# Mutations in a minibinder against a Dictyoglomus DUF1659 protein

The target was a DUF1659 domain-containing protein from Dictyoglomus.

Target sequence: MPVQSLPYNSRLILRVQIGVQSGNPVLRNRSFNNIKPDATDEAVYTVAQVLGSLQKYPVVKVVRTNDEEIIEA

Starting binder: DDMELVLKLTKNKKGVKTTIKIYVDDDKNIFIETEKKGKKISEVDEFYFEDGEFKVKKSKDAGKPGNFSPDEDEDEFIEDLKEVIEDLQ

The predicted pose of the binder on its target:
Amino acid sequence: MPVQSLPYNSRLILRVQIGVQSGNPVLRNRSFNNIKPDATDEAVYTVAQVLGSLQKYPVVKVVRTNDEEIIEA
Amino acid sequence: DDMELVLKLTKNKKGVKTTIKIYVDDDKNIFIETEKKGKKISEVDEFYFEDGEFKVKKSKDAGKPGNFSPDEDEDEFIEDLKEVIEDLQ
């Protein structure tokens, strides 16, 4: 029984450090939910760097999340 | 063509819908289109990112002296983009 994956959602997450509490970094995610699913990782990372430069907290990680629907072919 | 639409941002504030579309080409150049639409406003502006700064796109035939202020348009664009970034859910 064949199945297929249909891309239907992509997100860009900038994980930033907003402070320190009790010796531990305090992290927050900045999510951009309208990434085009067919955009390349290189283009997405390029945009992430520009978006990171426009906010004051240091970006410690860039994450892309892709959701897929799995259906019968 | 050789530009990828990477991200679309939308903000609604005081009856004005702001849409920001961010494109990247094969050489990693960034192009941005902003659209503001409301009862008293309908405008589209184009920007590009160069040397760490956003700059208003101009053409020699499209520019009009007198009523256009690229520095003010750039400042407004940067503030709109920062507001969208801060309003993300």

None of these binders was made or assayed, so every structure and binding effect described is a prediction.

## The sheet and its neighbouring residues

The first mutant combined L5W and K28M. Binder L5, in a loop, had packed against target K36, while K28, on strand 3, had only grazed target T46. The pair was predicted to be very helpful and became the template, the best design so far, on which further mutations were made. W5 lay against target N34 and M28 against target E42. Binder K8 gained a backbone hydrogen bond with target N34, and binder F49 and F54 reached target Q49 and S53, respectively, although binder E4 lost its hydrogen bond to the target T40 backbone. Closer backbone pairing may explain the gain, but neither mutation was tried alone.

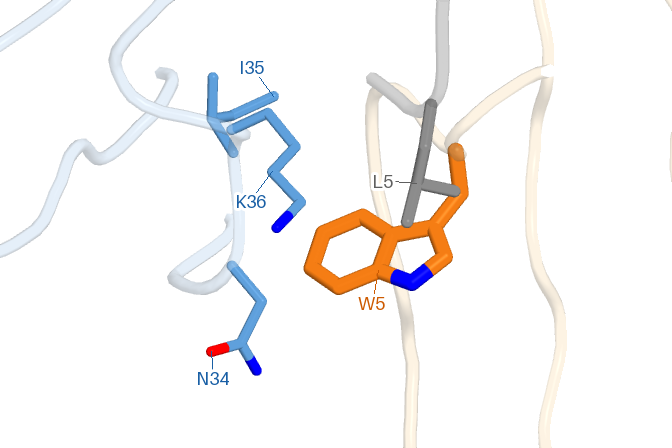
L5W near target N34, I35 and K36, with the old side chain in gray, the new one in orange and target residues in blue. Dashes in these pictures mark polar contacts in a single prediction; the text goes by what most predictions agree on, which may be fewer bonds.

F54A and L81R were introduced together. Binder F54, on strand 5, had covered target V50, S53 and L54, and L81, in the binder's helix, also touched target L54. This combination was predicted to be severely harmful. No reliable binding arrangement emerged, plausibly because one hydrophobic patch both lost an aromatic ring and received a charge.

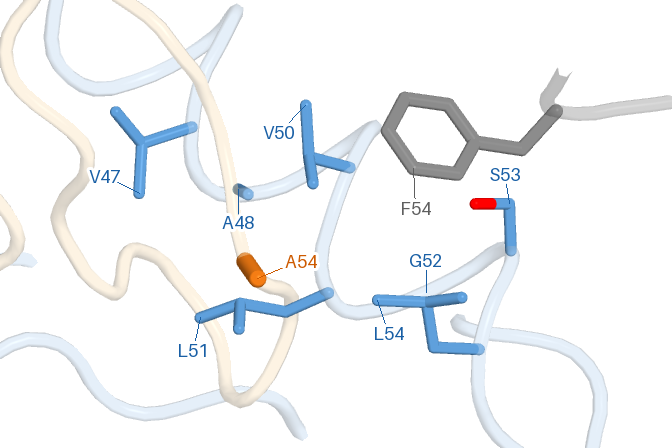
F54A near target V50, S53 and L54, with the mutant overlaid on the template's pose.

V6R altered a strand 1 residue that paired its backbone with target K36 and rested against target A43 and V47. It was predicted to be very harmful. The binder could not be placed with confidence, suggesting that a long, charged side chain did not suit this small nonpolar site.

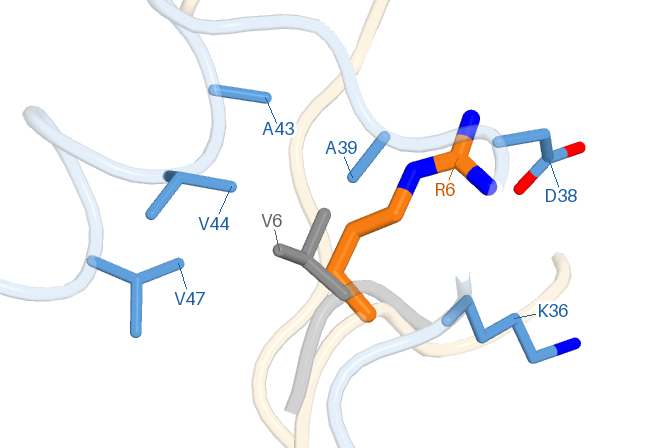
V6R near target K36, A43 and V47.

The next mutant carried V6I, at the same site, and M28R, replacing the methionine against target E42. Together they were predicted to be harmless, with no clear gain, and the template was retained. I6 kept valine's contacts and added target A39, while R28 formed a salt bridge with E42. Isoleucine probably fitted because it shares valine's branched, nonpolar character.

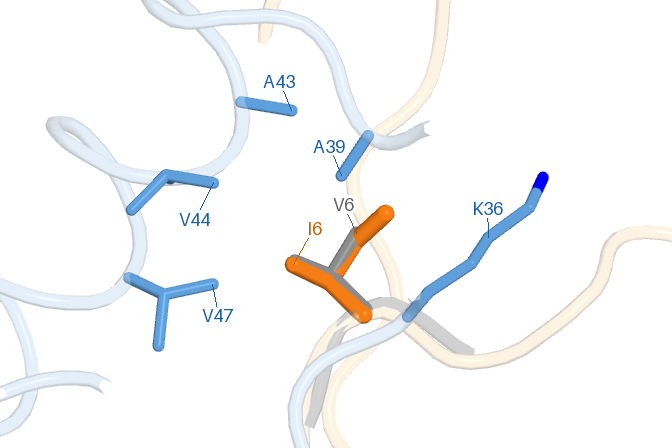
V6I near target K36, A39, A43 and V47.

On strand 2, V24R replaced a valine packed against target A43 and T46. The predicted effect was strongly harmful. The complex had no dependable model, and arginine may have been too long and polar to lie against the target helix.

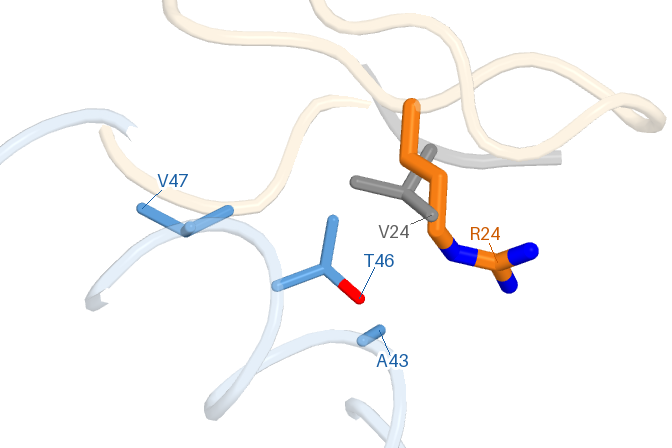
V24R near target A43, T46 and V47.

## Strand 1 and the preceding loop

L7W was paired with F54T. Binder L7 had contacted target F32, N34, I35, V47 and L51, and binder F54 had covered target V50, S53 and L54. This mutant was predicted to be harmful. W7 kept most of leucine's partners and hydrogen-bonded to the target N33 backbone, but T54 made no lasting contact. Binder I78 reached target L54, whereas binder W5, F49 and I85 lost their respective contacts with target N34, Q49 and L51. The missing phenylalanine, the bulky tryptophan or both could have been responsible.

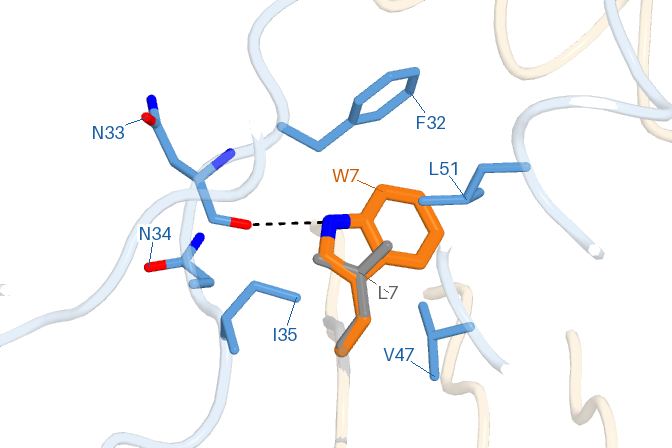
L7W near target F32, N33, I35, V47 and L51.

E4L changed a loop glutamate lying against target K36. It was predicted to be highly harmful. L4 still touched K36, but binder V6 lost target A43 and binder F49 lost target Q49. Removing a negative charge beside the lysine may have loosened this end of the interface.

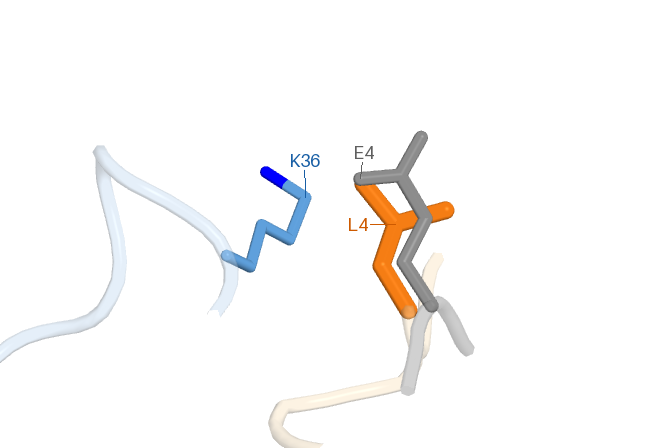
E4L beside target K36.

L9F enlarged a strand 1 residue that only brushed target F32. This mutation was predicted to be harmful. F9 did pack against F32, so the contacts did not explain the decline.

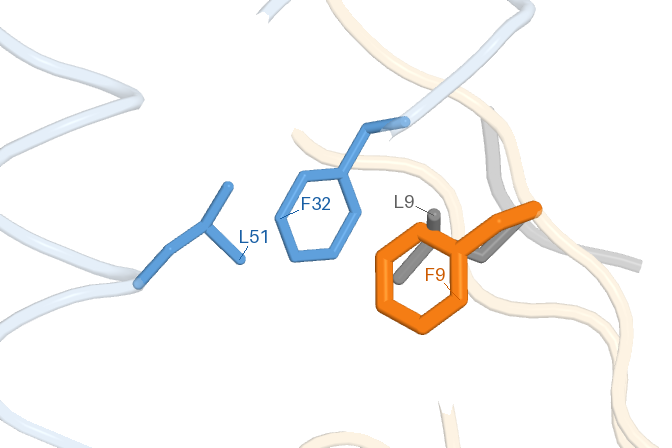
L9F near target F32 and L51.

## The binder helix at target L54

K82R exchanged a lysine resting on target L54 for arginine. It was predicted to be harmless but was not carried forward. R82 made the same contact, probably because both side chains offer a long aliphatic stem.

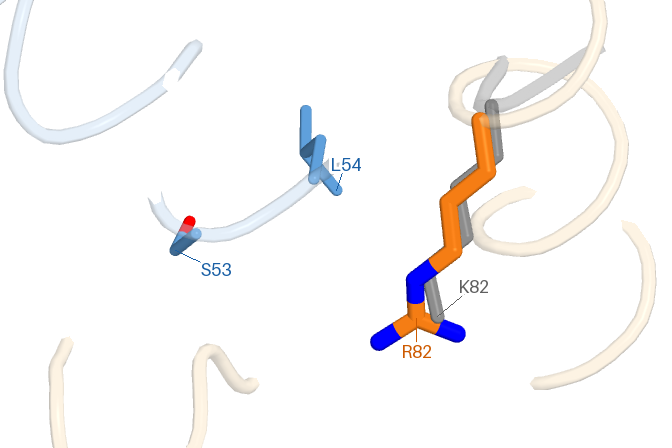
K82R near target S53 and L54.

L81D replaced the adjacent leucine, which also packed against target L54. The prediction was a very harmful effect. No convincing complex was obtained, as with the earlier mutant containing L81R, suggesting that this position needed a nonpolar side chain.

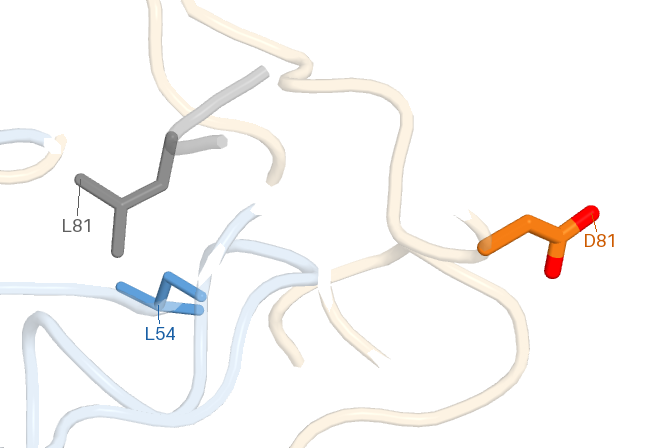
L81D near target L54, with the mutant superposed on the template's pose.

## The strands facing the target's loop and helix

V6S returned to the valine that paired with target K36 and touched target A43 and V47. It was predicted to be severely harmful. The binder's placement became uncertain. Serine can make the same backbone hydrogen bond, so the hydrophobic surface offered by valine or isoleucine probably mattered too.

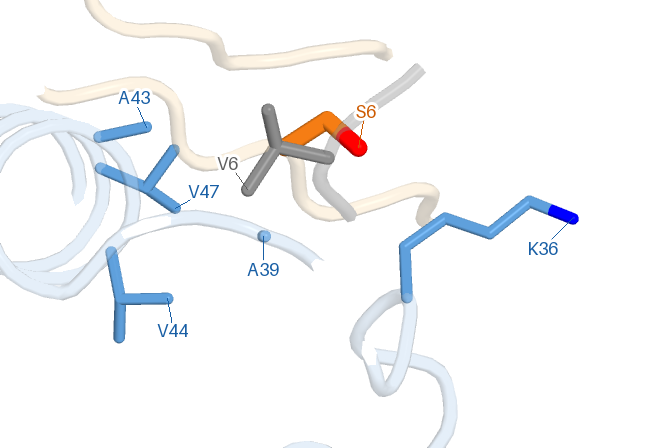
V6S near target K36, A43 and V47, with the mutant laid over the template's pose.

L7P substituted the leucine nestled among target F32, N34, I35, V47 and L51. This change was predicted to be very harmful, and it yielded no trustworthy bound structure. Proline probably removed much of the packing and distorted the strand between binder V6 and K8, both of which paired with the target backbone.

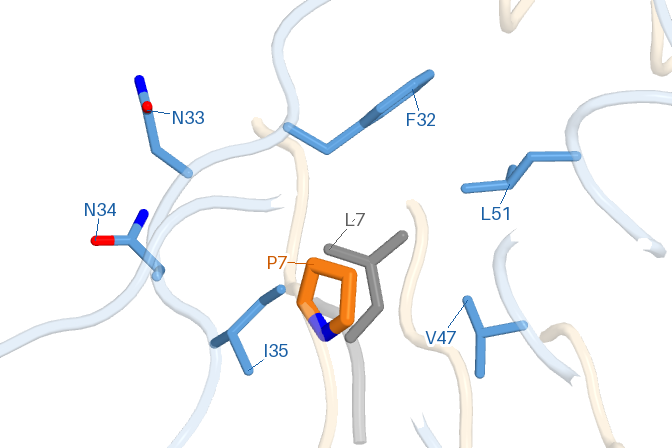
L7P near target F32, N34, I35, V47 and L51.

V24M lengthened the side chain facing target A43 and T46. It was predicted to be strongly harmful. The binding mode was again unresolved. Since nonpolar methionine fared as poorly as arginine, the site appeared to require a compact shape.

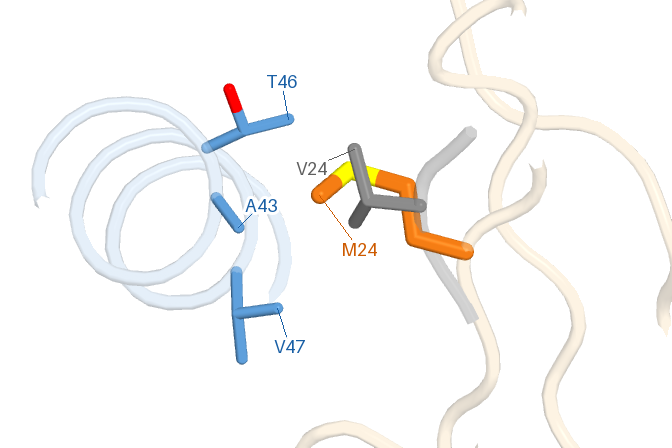
V24M near target A43, T46 and V47.

M28G removed the side chain lying against target E42. The mutation was predicted to be harmless, and the template stayed unchanged. G28 only skimmed target T46, and binder E86 gained a salt bridge with target R30. Tolerance of both glycine and arginine suggested that M28 contributed little, pointing indirectly to L5W as the source of the first mutant's gain.

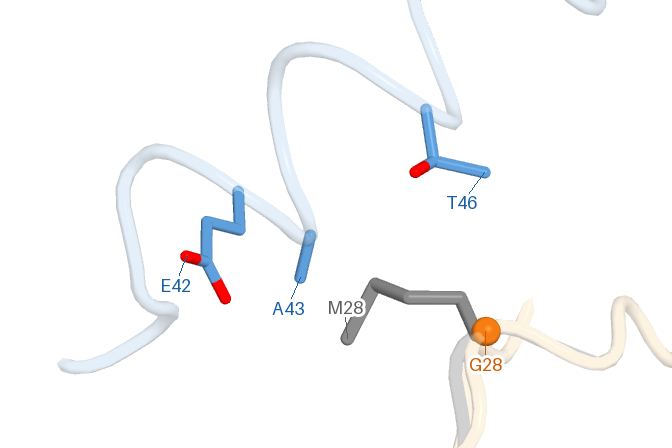
M28G near target E42, A43 and T46.

## The binder helix and C terminus

Q89S shortened the terminal residue, which had scarcely reached target R30. Its predicted effect was harmless, without a clear benefit, and it was not retained. S89 hydrogen-bonded to R30 and packed against target R30 and F32, but contacts from a probably mobile chain end may have been worth little.

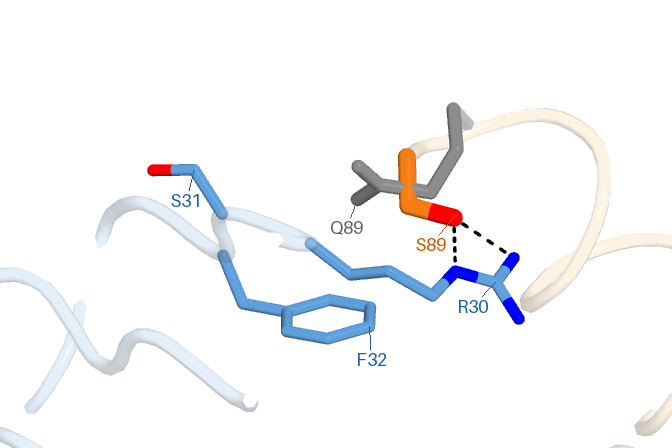
Q89S near target R30, S31 and F32.

F77K changed a helix residue that had no persistent contact with the target. It was predicted to be very helpful, and this mutant became the template. K77 likewise made no steady contact, and binder I85 lost its packing against target L51. The contacts did not account for the gain, which may have arisen indirectly through the binder's fold or the position of its helix.

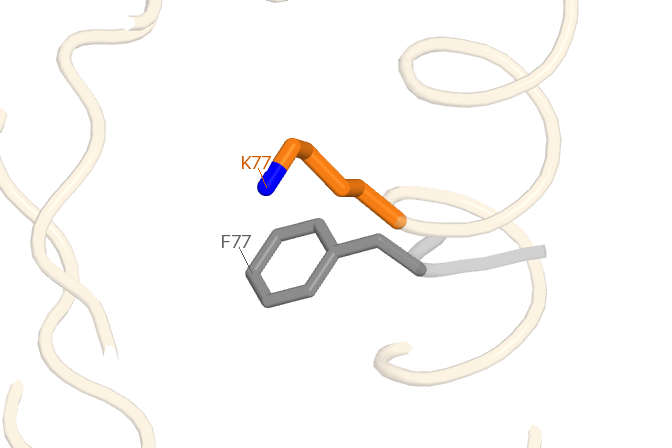
F77K, with no target residue near enough to be drawn.

I85V trimmed a helix residue that packed against target L54 and hydrogen-bonded through its backbone to target R30. It was predicted to be harmless and did not displace the template. V85 kept both interactions and also touched target F32, so the slightly smaller branched side chain appeared sufficient.

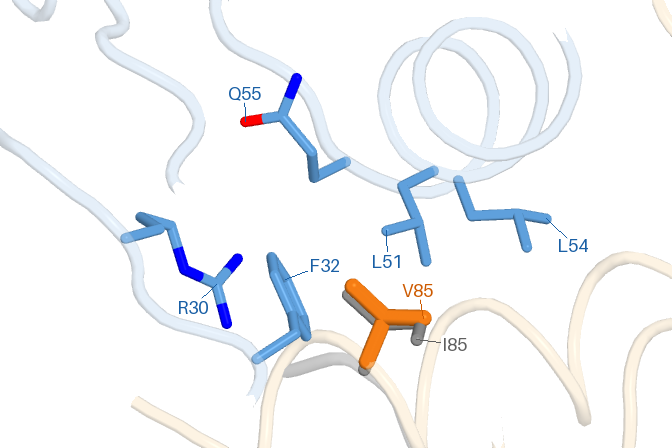
I85V near target R30, F32 and L54.

## The interface as a whole

The best design carried L5W, K28M and F77K. It was predicted to be far better than the starting binder, with a confidently modelled interface.

Best binder: DDMEWVLKLTKNKKGVKTTIKIYVDDDMNIFIETEKKGKKISEVDEFYFEDGEFKVKKSKDAGKPGNFSPDEDEDEKIEDLKEVIEDLQ

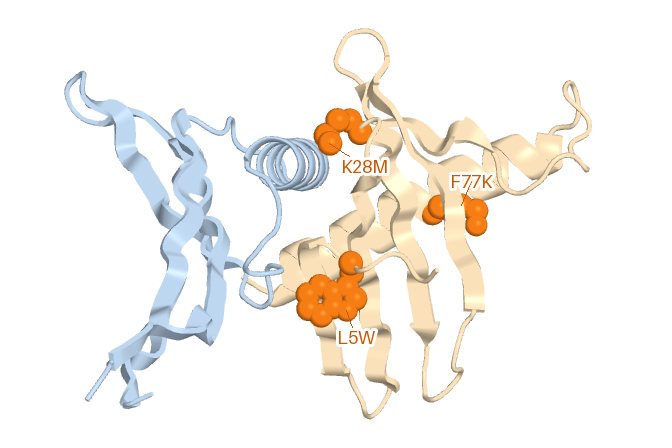
The final complex, with the target in pale blue, the binder in pale orange and the mutated side chains as orange spheres.

The predictions favored a binder whose first strand paired with the target backbone, V6 with target K36 and K8 with target N34. This strand needed a branched hydrophobic residue at position 6 against target V47, and leucine suited position 7 among target F32, I35, V47 and L51. Glutamate was favored at position 4, where it formed a salt bridge with target K36 in the final model despite the nearby like charge of target D38. Tryptophan at position 5 probably helped.

Along the target helix, the models favored compact valine at binder position 24 and leucine at 81. Binder F54 also appeared important, although it was only mutated in combination. Positions 28, 82, 85 and 89 accepted the substitutions tried, and lysine was preferred to phenylalanine at 77 without directly engaging the target.

The changes to avoid, according to the predictions, were polar or charged residues at binder positions 6 and 81, long side chains at 24, proline at 7, phenylalanine at 9 and leucine in place of the acid at 4. Extra contacts at the edge of the interface did not by themselves improve predicted binding.